# Review of antibody Fv designs against an Actinoplanes Ig-like domain-containing protein

The starting design is a 234-residue antibody Fv that sits against an Ig-like domain-containing protein from Actinoplanes, with CDR-H3 supplying much of the contact. All structures here are predicted, and every statement about binding rests on computation rather than measurement.

Target sequence: MLALLGVLAGCSGTEDRATPAPSTAVPSAKAGFGGPTPTPVPATEVEESRFRTPTQNIACVLTDSEVRCDIVRKKWSAPSKPSDCSLDWGNGMAVSDGKATFTCAGDTVVGTSTSTLKYGRAVRSGTVRCDSVHTGLTCKDEETGHGFTLASGKYELF

Starting design: VH: QVQLVQSGAEVKKPGASVKVSCKGSGYIFRLYPLHWVRQAPGQRLEWIGEINPSRDEAKYNQKFKGRVTLTVDISASTAYMELSSLRSEDTAVYYCARDTFPTADGVRLRIWGQGTLVTVSS VL: DVVMTQSPLSLPVTPGEPASISCRSSQSLVTDSGNTRLNWYLQKPGQSPQLLIYGASNRASGVPDRFSGSGSGTDFTLKISRVEAEDVGVYYCMQHLQIPYTFGQGTKVEIK

Folding the sequences together gives this model.
Amino acid sequence: MLALLGVLAGCSGTEDRATPAPSTAVPSAKAGFGGPTPTPVPATEVEESRFRTPTQNIACVLTDSEVRCDIVRKKWSAPSKPSDCSLDWGNGMAVSDGKATFTCAGDTVVGTSTSTLKYGRAVRSGTVRCDSVHTGLTCKDEETGHGFTLASGKYELF
Amino acid sequence: QVQLVQSGAEVKKPGASVKVSCKGSGYIFRLYPLHWVRQAPGQRLEWIGEINPSRDEAKYNQKFKGRVTLTVDISASTAYMELSSLRSEDTAVYYCARDTFPTADGVRLRIWGQGTLVTVSS
Amino acid sequence: DVVMTQSPLSLPVTPGEPASISCRSSQSLVTDSGNTRLNWYLQKPGQSPQLLIYGASNRASGVPDRFSGSGSGTDFTLKISRVEAEDVGVYYCMQHLQIPYTFGQGTKVEIK
Repeated sequence: MLALLGVLAGCSGTEDRATPAPSTAVPSAKAGFGGPTPTPVPATEVEESRFRTPTQNIACVLTDSEVRCDIVRKKWSAPSKPSDCSLDWGNGMAVSDGKATFTCAGDTVVGTSTSTLKYGRAVRSGTVRCDSVHTGLTCKDEETGHGFTLASGKYELF
Repeated sequence: QVQLVQSGAEVKKPGASVKVSCKGSGYIFRLYPLHWVRQAPGQRLEWIGEINPSRDEAKYNQKFKGRVTLTVDISASTAYMELSSLRSEDTAVYYCARDTFPTADGVRLRIWGQGTLVTVSS
Repeated sequence: DVVMTQSPLSLPVTPGEPASISCRSSQSLVTDSGNTRLNWYLQKPGQSPQLLIYGASNRASGVPDRFSGSGSGTDFTLKISRVEAEDVGVYYCMQHLQIPYTFGQGTKVEIK
């Protein structure tokens, strides 16, 4: 029996067992089978958002089709530091110009947040959206499809 | 909307100094390096230097031999380029340009100021 | 300093036709991580430069797909598959592997 889970598209919010909205994906990924694909949650449009995830483990600045997120606690190791990075490596990721990579930065956006992006919600500036769910934060450029998912237990650049 | 707005045109005599300002708005100023690039009439673009507002450190093109100083005032979201001991060949349009968030992809100058014409003539 | 050499320096084109611009660097622009430190910029008449391509081949956000970049090492090419009137201006390649960062001479693309 497959779940219907929350997806509403959101995947959260009122989706505690609500019907799933469409998903598309192909691969949407999770599908299990049988149900329709969930619909993506509508993103709140902003010019700038300085937000953190509900556990405060990830803080982000999203503006002008770019996002940078820094993570405080992680159980994974970043790839080897590039030789031309003389700053801090492995604690942050960014989406800029449609591409996702690790940051090489001597500062942090932790502590700059003015809001919390609650689970099940999404925010967008220009072409970049971020979706917060309890298993992680995903930010991607919607024109190129490139982005990252970040959580304490795992990361992915795609 | 992210913008860089530069100070107005300047006319200077050889030997003087000029200080061009570049005010950023619509973004968190300290998170993005700023670069300065100039273009003499009919010539290619020429990189002058970069400053990272979150660090007290600038990098310079040695061609200018210490005649250029880059500074920032973070509370005013403004960067400055001062060029001293001006010569006629310093006549150019001077641009500030904002980099992206610092990443392993290096420099990507997406947002440019409108340019400031500095004319050096006797 | 890394020398960047573009050709041609002047490129008159007929609208709808392709255009190709070459850029050569005096040394390899590839980092030890495999990133290529080569960008392309367009300066339209009377405007500030704008980023078109980074990393030799990646289009910046918002750049039409008729623009493409290729090349590796020291030899790079920017192609416009079908030139439109709004594409006129001067195209610059830029290296940012080592300070000072340097630009090519520019290629002026004009409609004829």

Numbering runs sequentially along each chain, without an antibody numbering scheme. Heavy-chain Phe101 lies on a target patch around Val67, while heavy-chain Arg98, Arg108 and Arg110 meet the target acids Glu66 and Asp97. CDR-H1 and CDR-H2 add packing, and the light chain reaches target Ser83, Asp84, Asp97 and Lys99. Each design is built on and compared with the template, the best design so far.

1. Heavy-chain R110L replaces a CDR-H3 arginine that rests against target Asp97 and forms a salt bridge with it. Computed binding goes down sharply. The variant cannot be placed reliably on the target, so its contacts are unknown, but leucine's lack of charge is a likely cause. The template stays.

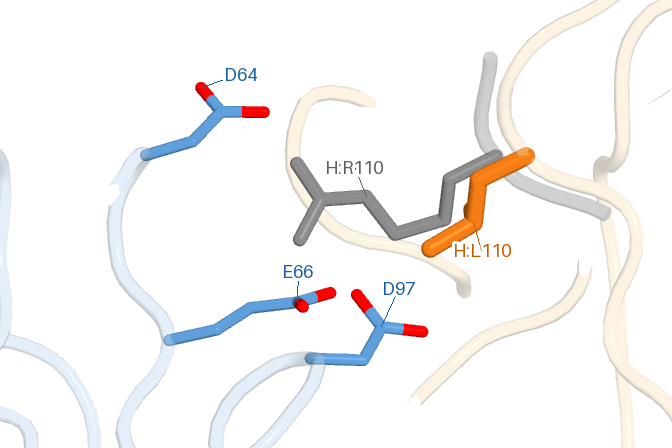
Heavy-chain R110L near target Asp64, Glu66 and Asp97, with the old side chain gray, the new one orange and target residues blue. Each close-up shows one of several predicted models, with close polar atoms joined by dashes; some don't hold up in repeat predictions, and the text doesn't count them.

2. Heavy-chain P102N changes a CDR-H3 proline whose backbone hydrogen-bonds to that of target Cys104. The design ranks level with the template and is not kept. Asparagine bonds to target Thr101 and the backbones of Phe102 and Cys104, and touches Thr103. Meanwhile heavy-chain Asp105 and Arg108 lose their salt bridges, so gains and losses may cancel.

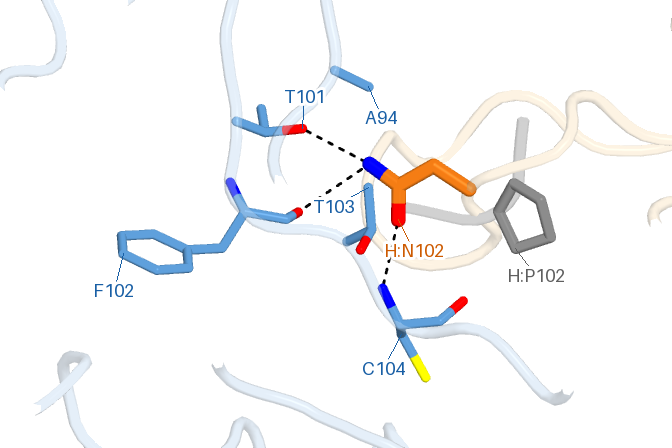
Heavy-chain P102N beside target Thr101, Phe102, Thr103 and Cys104.

3. In CDR-H2, heavy-chain R55K swaps an arginine lying against target Leu87. Computed binding hardly moves, and arginine remains. Lysine touches target Gly106 instead, and one long, basic side chain seems able to stand in for the other.

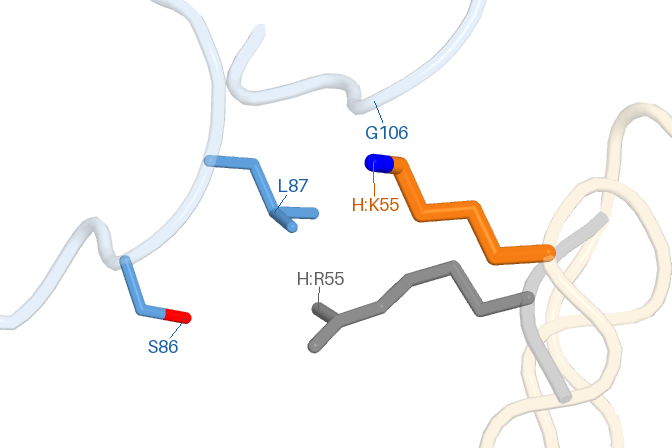
Heavy-chain R55K with target Ser86, Leu87 and Gly106.

4. Heavy-chain R110A and light-chain S61T alter two residues that touch target Asp97, the arginine through a salt bridge. The result is a much poorer predicted binder, with no dependable model of the complex, and both swaps are dropped. Design 1 points to the lost arginine, although the threonine's share is unknown.

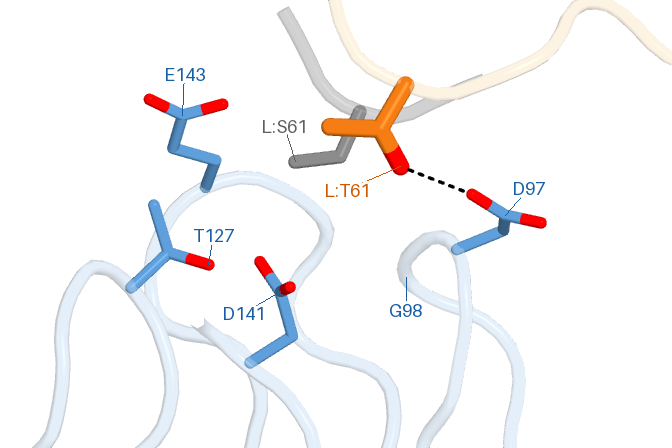
Light-chain S61T near target Asp97 and Gly98.

5. Heavy-chain P102Q and D105G replace the proline bonded to target Cys104 and an aspartate paired with target Lys99. The ranking is essentially unchanged, as is the template. Glutamine keeps the backbone bond, which needs no particular side chain, while glycine only grazes target Asp84 and Cys104. The Lys99 salt bridge looks dispensable, at least in this pairing.

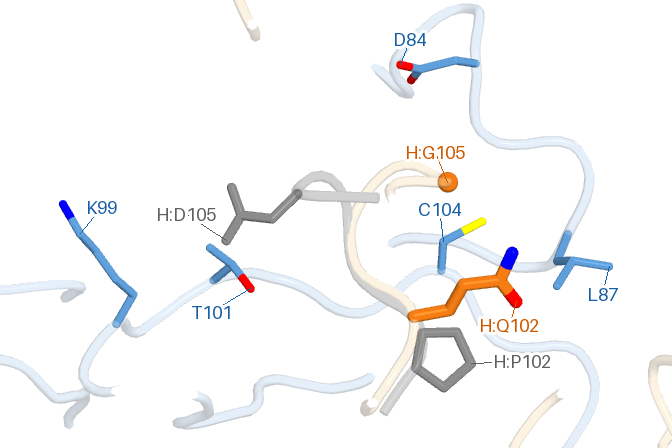
Heavy-chain P102Q and D105G with target Asp84, Lys99 and Cys104.

6. Heavy-chain R108F puts an aromatic ring where arginine pairs with target Asp97 and bonds to the backbone of Ser96. The swap is predicted to destabilize the complex severely and is discarded. No trustworthy placement emerges, but phenylalanine can supply neither polar interaction, which probably explains the drop.

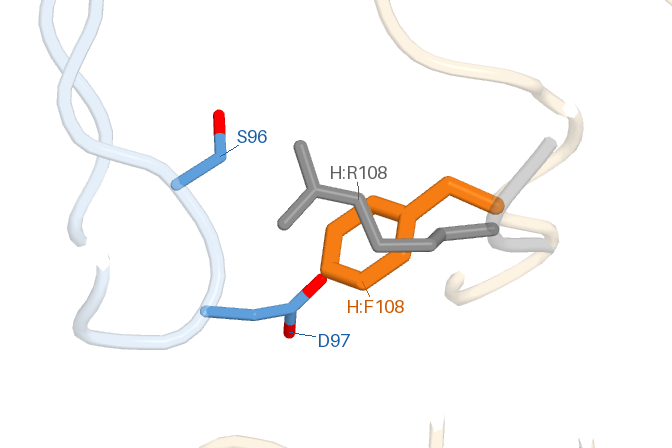
Heavy-chain R108F, laid onto the earlier design's pose, beside target Ser96 and Asp97.

7. Heavy-chain F101S removes the ring that covers target Val61, Glu66, Val67, Arg68 and Ala94. Computed binding stays about level, and the template keeps phenylalanine. Serine makes no lasting contact, while the light chain gains a hydrogen bond to target Asp84 and loses those to Ser83 and Asp97. The contacts do not explain why so much packing can be spared.

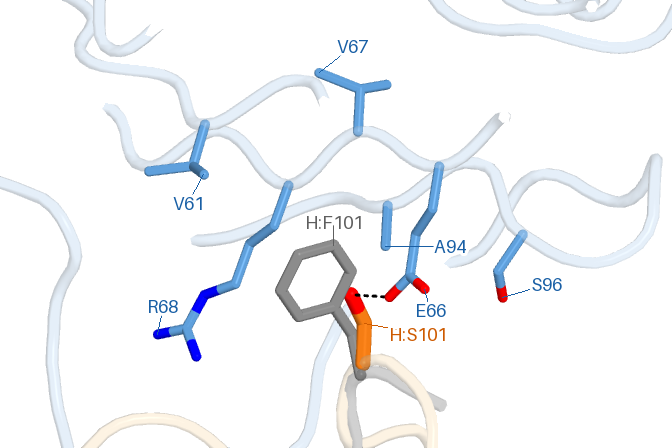
Heavy-chain F101S over target Val61, Glu66, Val67, Arg68 and Ala94.

8. Heavy-chain D99A changes a CDR-H3 aspartate with no persistent target contact. This design ranks higher and becomes the template. Alanine also stays clear of the target, but heavy-chain Ala104 and light-chain Asp32 gain bonds to the backbones of target Phe102 and Ser83, respectively, as contacts with Glu47 and Ala94 lapse. The effect is presumably indirect: the loop may settle differently, or carry less negative charge toward an acidic surface.

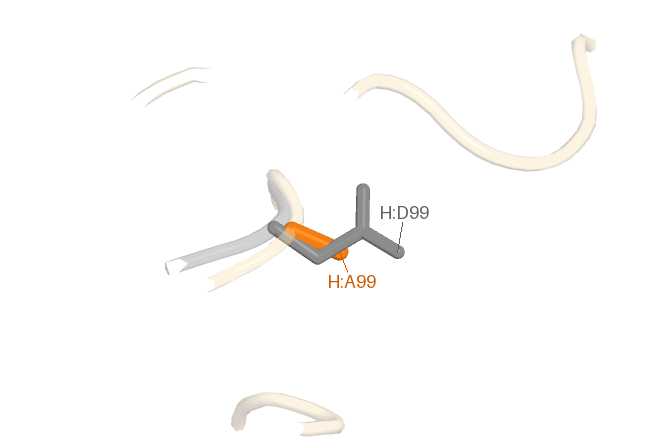
Heavy-chain D99A, with no target residue close enough to draw.

9. Heavy-chain N52V replaces a CDR-H2 asparagine that just brushes target Leu87. Computed binding goes up, and the swap joins D99A in the template. Valine only skims target Gly106, yet heavy-chain Ile28 now reaches target Thr112, and heavy-chain Arg30 engages target Asp107 and the Thr108 backbone. The gain may come from how neighboring CDR-H1 sits.

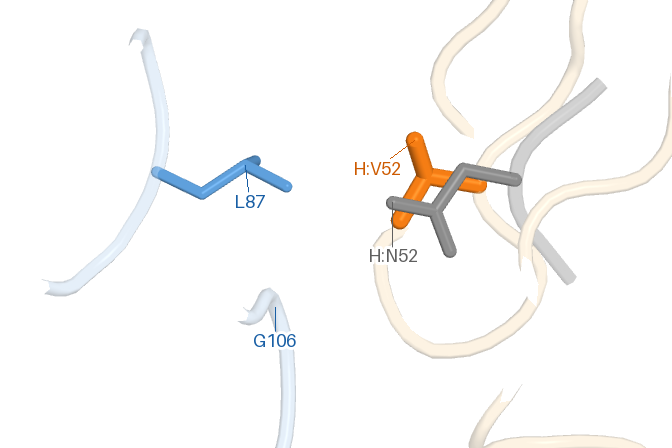
Heavy-chain N52V near target Leu87 and Gly106.

10. Heavy-chain R55G comes with heavy-chain T100L. In the current template the arginine pairs with target Asp88 and bonds to the Gly106 backbone, while the threonine lightly touches target Glu66, Ser96 and Asp97. The pair ranks far lower and is set aside. Glycine loses the arginine's contacts, and leucine settles against target Glu66 and Asp97. Either the lost charge or a nonpolar group among acids could be responsible.

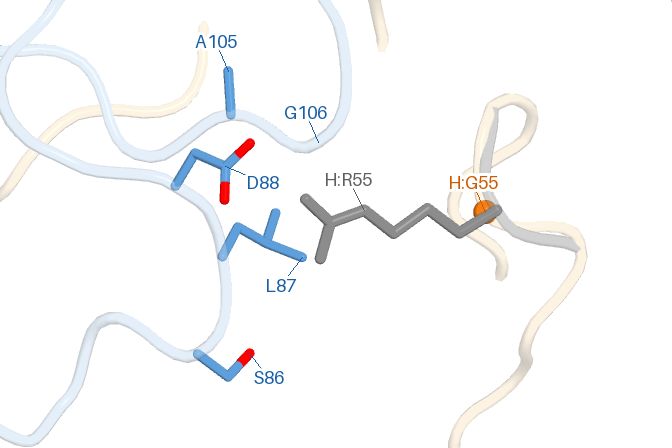
Heavy-chain R55G with target Leu87, Asp88 and Gly106.

11. Heavy-chain V52L lengthens the valine that skims target Gly106. The swap is expected to make little difference, so valine stays. Leucine does reach target Leu87, but extra nonpolar contact here apparently adds little.

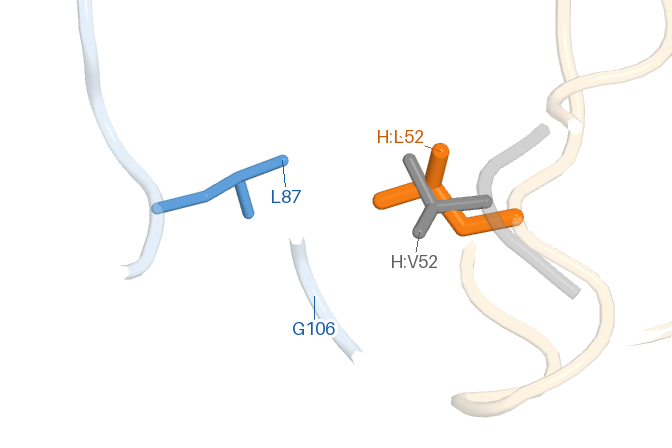
Heavy-chain V52L beside target Leu87 and Gly106.

12. Heavy-chain R110E reverses the charge of an arginine paired with target Asp97. Computed binding falls steeply, leaving the template as it is. Glutamate sits close to that aspartate and probably repels it. Together with designs 1 and 4, this suggests the position needs a positive charge.

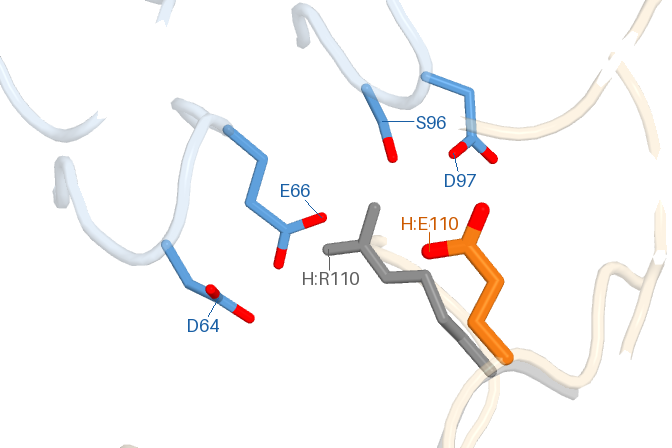
Heavy-chain R110E among target Asp64, Glu66, Ser96 and Asp97.

13. Heavy-chain I28T changes a residue nestled against target Arg50, Val61 and Thr112, and light-chain S61V changes one hydrogen-bonded to target Asp97. Together they are expected to hurt, and neither is kept. Threonine trades the packing for a bond to target Glu48, while valine touches Asp97 without bonding. Each may suit its surroundings less well, but their effects cannot be separated.

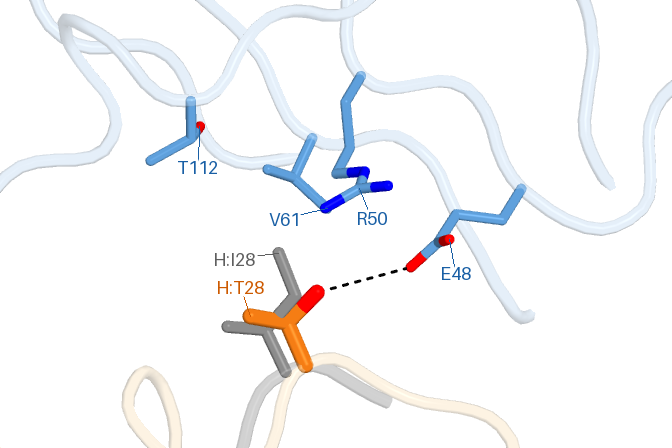
Heavy-chain I28T with target Glu48, Arg50, Val61 and Thr112.

14. Heavy-chain Y32R and F101L replace a tyrosine at the edge of target Glu66 and the ring on the Val67 patch. This is a far poorer predicted binder and goes no further. Arginine gains a salt bridge to target Glu66 and leucine still covers much of the patch, but CDR-H1 loses its packing against target Asp107 and Thr112. Since design 7 tolerates losing the ring, suspicion falls on Y32R, which is not tested alone.

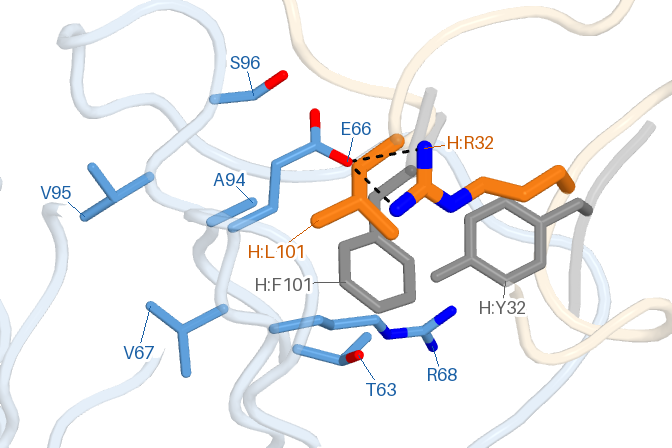
Heavy-chain Y32R and F101L near target Glu66, Val67, Arg68 and Ala94.

15. Heavy-chain S54R swaps a serine that touches target Asp107 and bonds to the Gly106 backbone. The design ranks about the same and is not adopted. Arginine forms a salt bridge with target Asp107, perhaps only repaying the lost backbone bond.

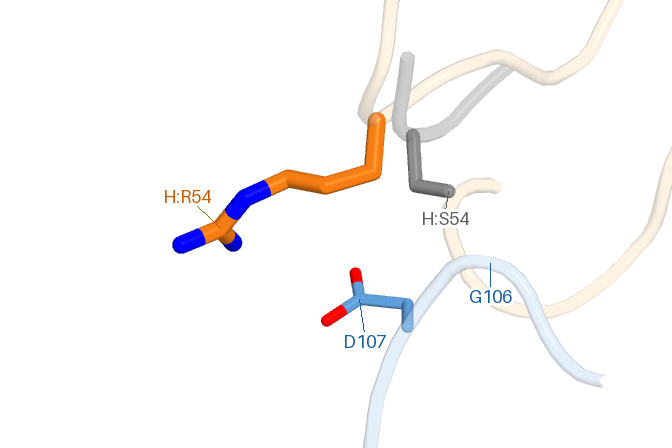
Heavy-chain S54R beside target Gly106 and Asp107.

16. Heavy-chain P33I and F101I change a CDR-H1 proline with no regular target contact and the ring on target Val61, Glu66, Val67 and Arg68. The pair is predicted to stabilize the complex, and both enter the template. Heavy-chain Ile33 brushes target Leu87, and heavy-chain Ile101 holds the patch, exchanging target Val61 for Ala94. A change in loop shape or side-chain fit could contribute, but neither swap can be credited alone.

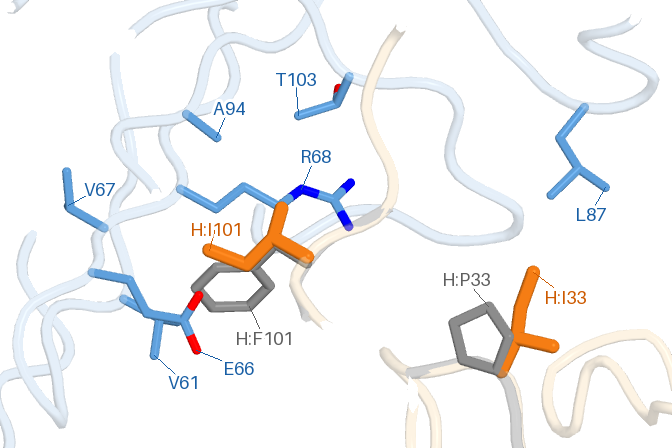
Heavy-chain P33I and F101I with target Glu66, Val67, Arg68, Leu87 and Ala94.

17. Heavy-chain V52S and light-chain D32S replace a valine in faint contact with target Leu87 and Gly106 and an aspartate that now just reaches target Ser83. Computed binding goes up, and both swaps are kept. Light-chain Ser32 hydrogen-bonds to target Ser83, while heavy-chain Ser52 has no settled contact. At target Asp107, heavy-chain Ser54 gains a bond as heavy-chain Arg30 lets go. Removing an acid near target Asp84 may help, though the pairing leaves the cause open.

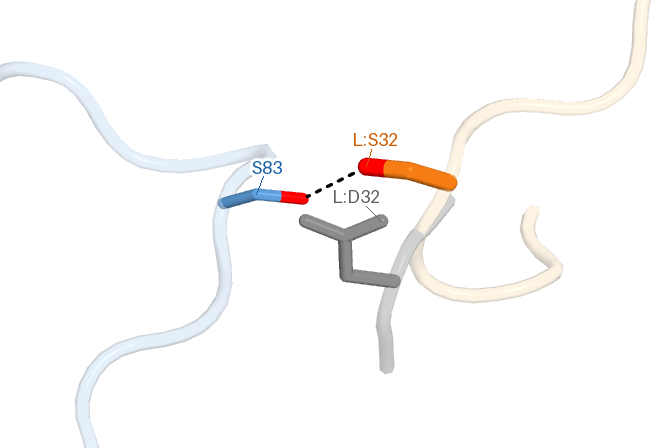
Light-chain D32S beside target Ser83.

Design 17 is the best overall and a far better predicted binder than the start, with a confidently modelled interface. It carries heavy-chain P33I, N52S, D99A and F101I, plus light-chain D32S.

Final design: VH: QVQLVQSGAEVKKPGASVKVSCKGSGYIFRLYILHWVRQAPGQRLEWIGEISPSRDEAKYNQKFKGRVTLTVDISASTAYMELSSLRSEDTAVYYCARATIPTADGVRLRIWGQGTLVTVSS VL: DVVMTQSPLSLPVTPGEPASISCRSSQSLVTSSGNTRLNWYLQKPGQSPQLLIYGASNRASGVPDRFSGSGSGTDFTLKISRVEAEDVGVYYCMQHLQIPYTFGQGTKVEIK

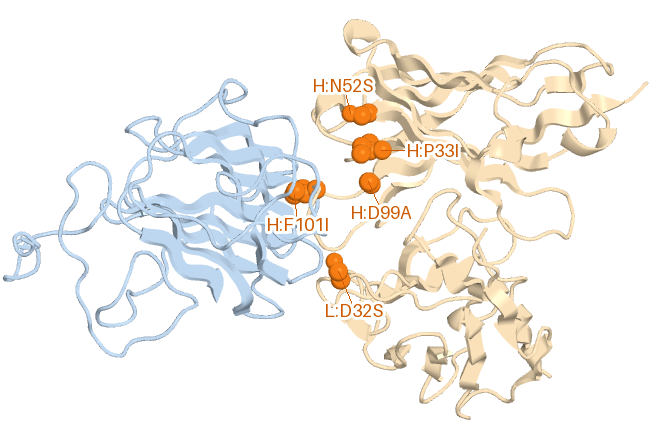
The final complex, with the target pale blue, the binder pale orange and side chains that differ from the start as orange spheres.

Above all, the predictions favor CDR-H3 arginines facing the target's acids. In the final model, heavy-chain Arg108 pairs with target Asp97, and heavy-chain Arg110 has shifted to target Asp64 and Glu66. Every design that replaces either with a nonpolar or acidic residue ranks far lower. Heavy-chain Arg98 and light-chain Arg37 also pair with target acids, Glu66 and Asp84, but are untested.

Around that core, the predictions favor alanine over aspartate at heavy-chain 99. With less certainty, because the swaps come in pairs, they favor a basic residue at heavy-chain 55, isoleucines at heavy-chain 28, 33 and 101, and small hydrogen-bonding side chains at light-chain 32 and 61. Heavy-chain 52, 101 and 102 accept varied side chains. Avoid disturbing CDR-H1 packing, and do not count on an added salt bridge: neither design that introduces an arginine, at heavy-chain 32 or 54, raises computed binding.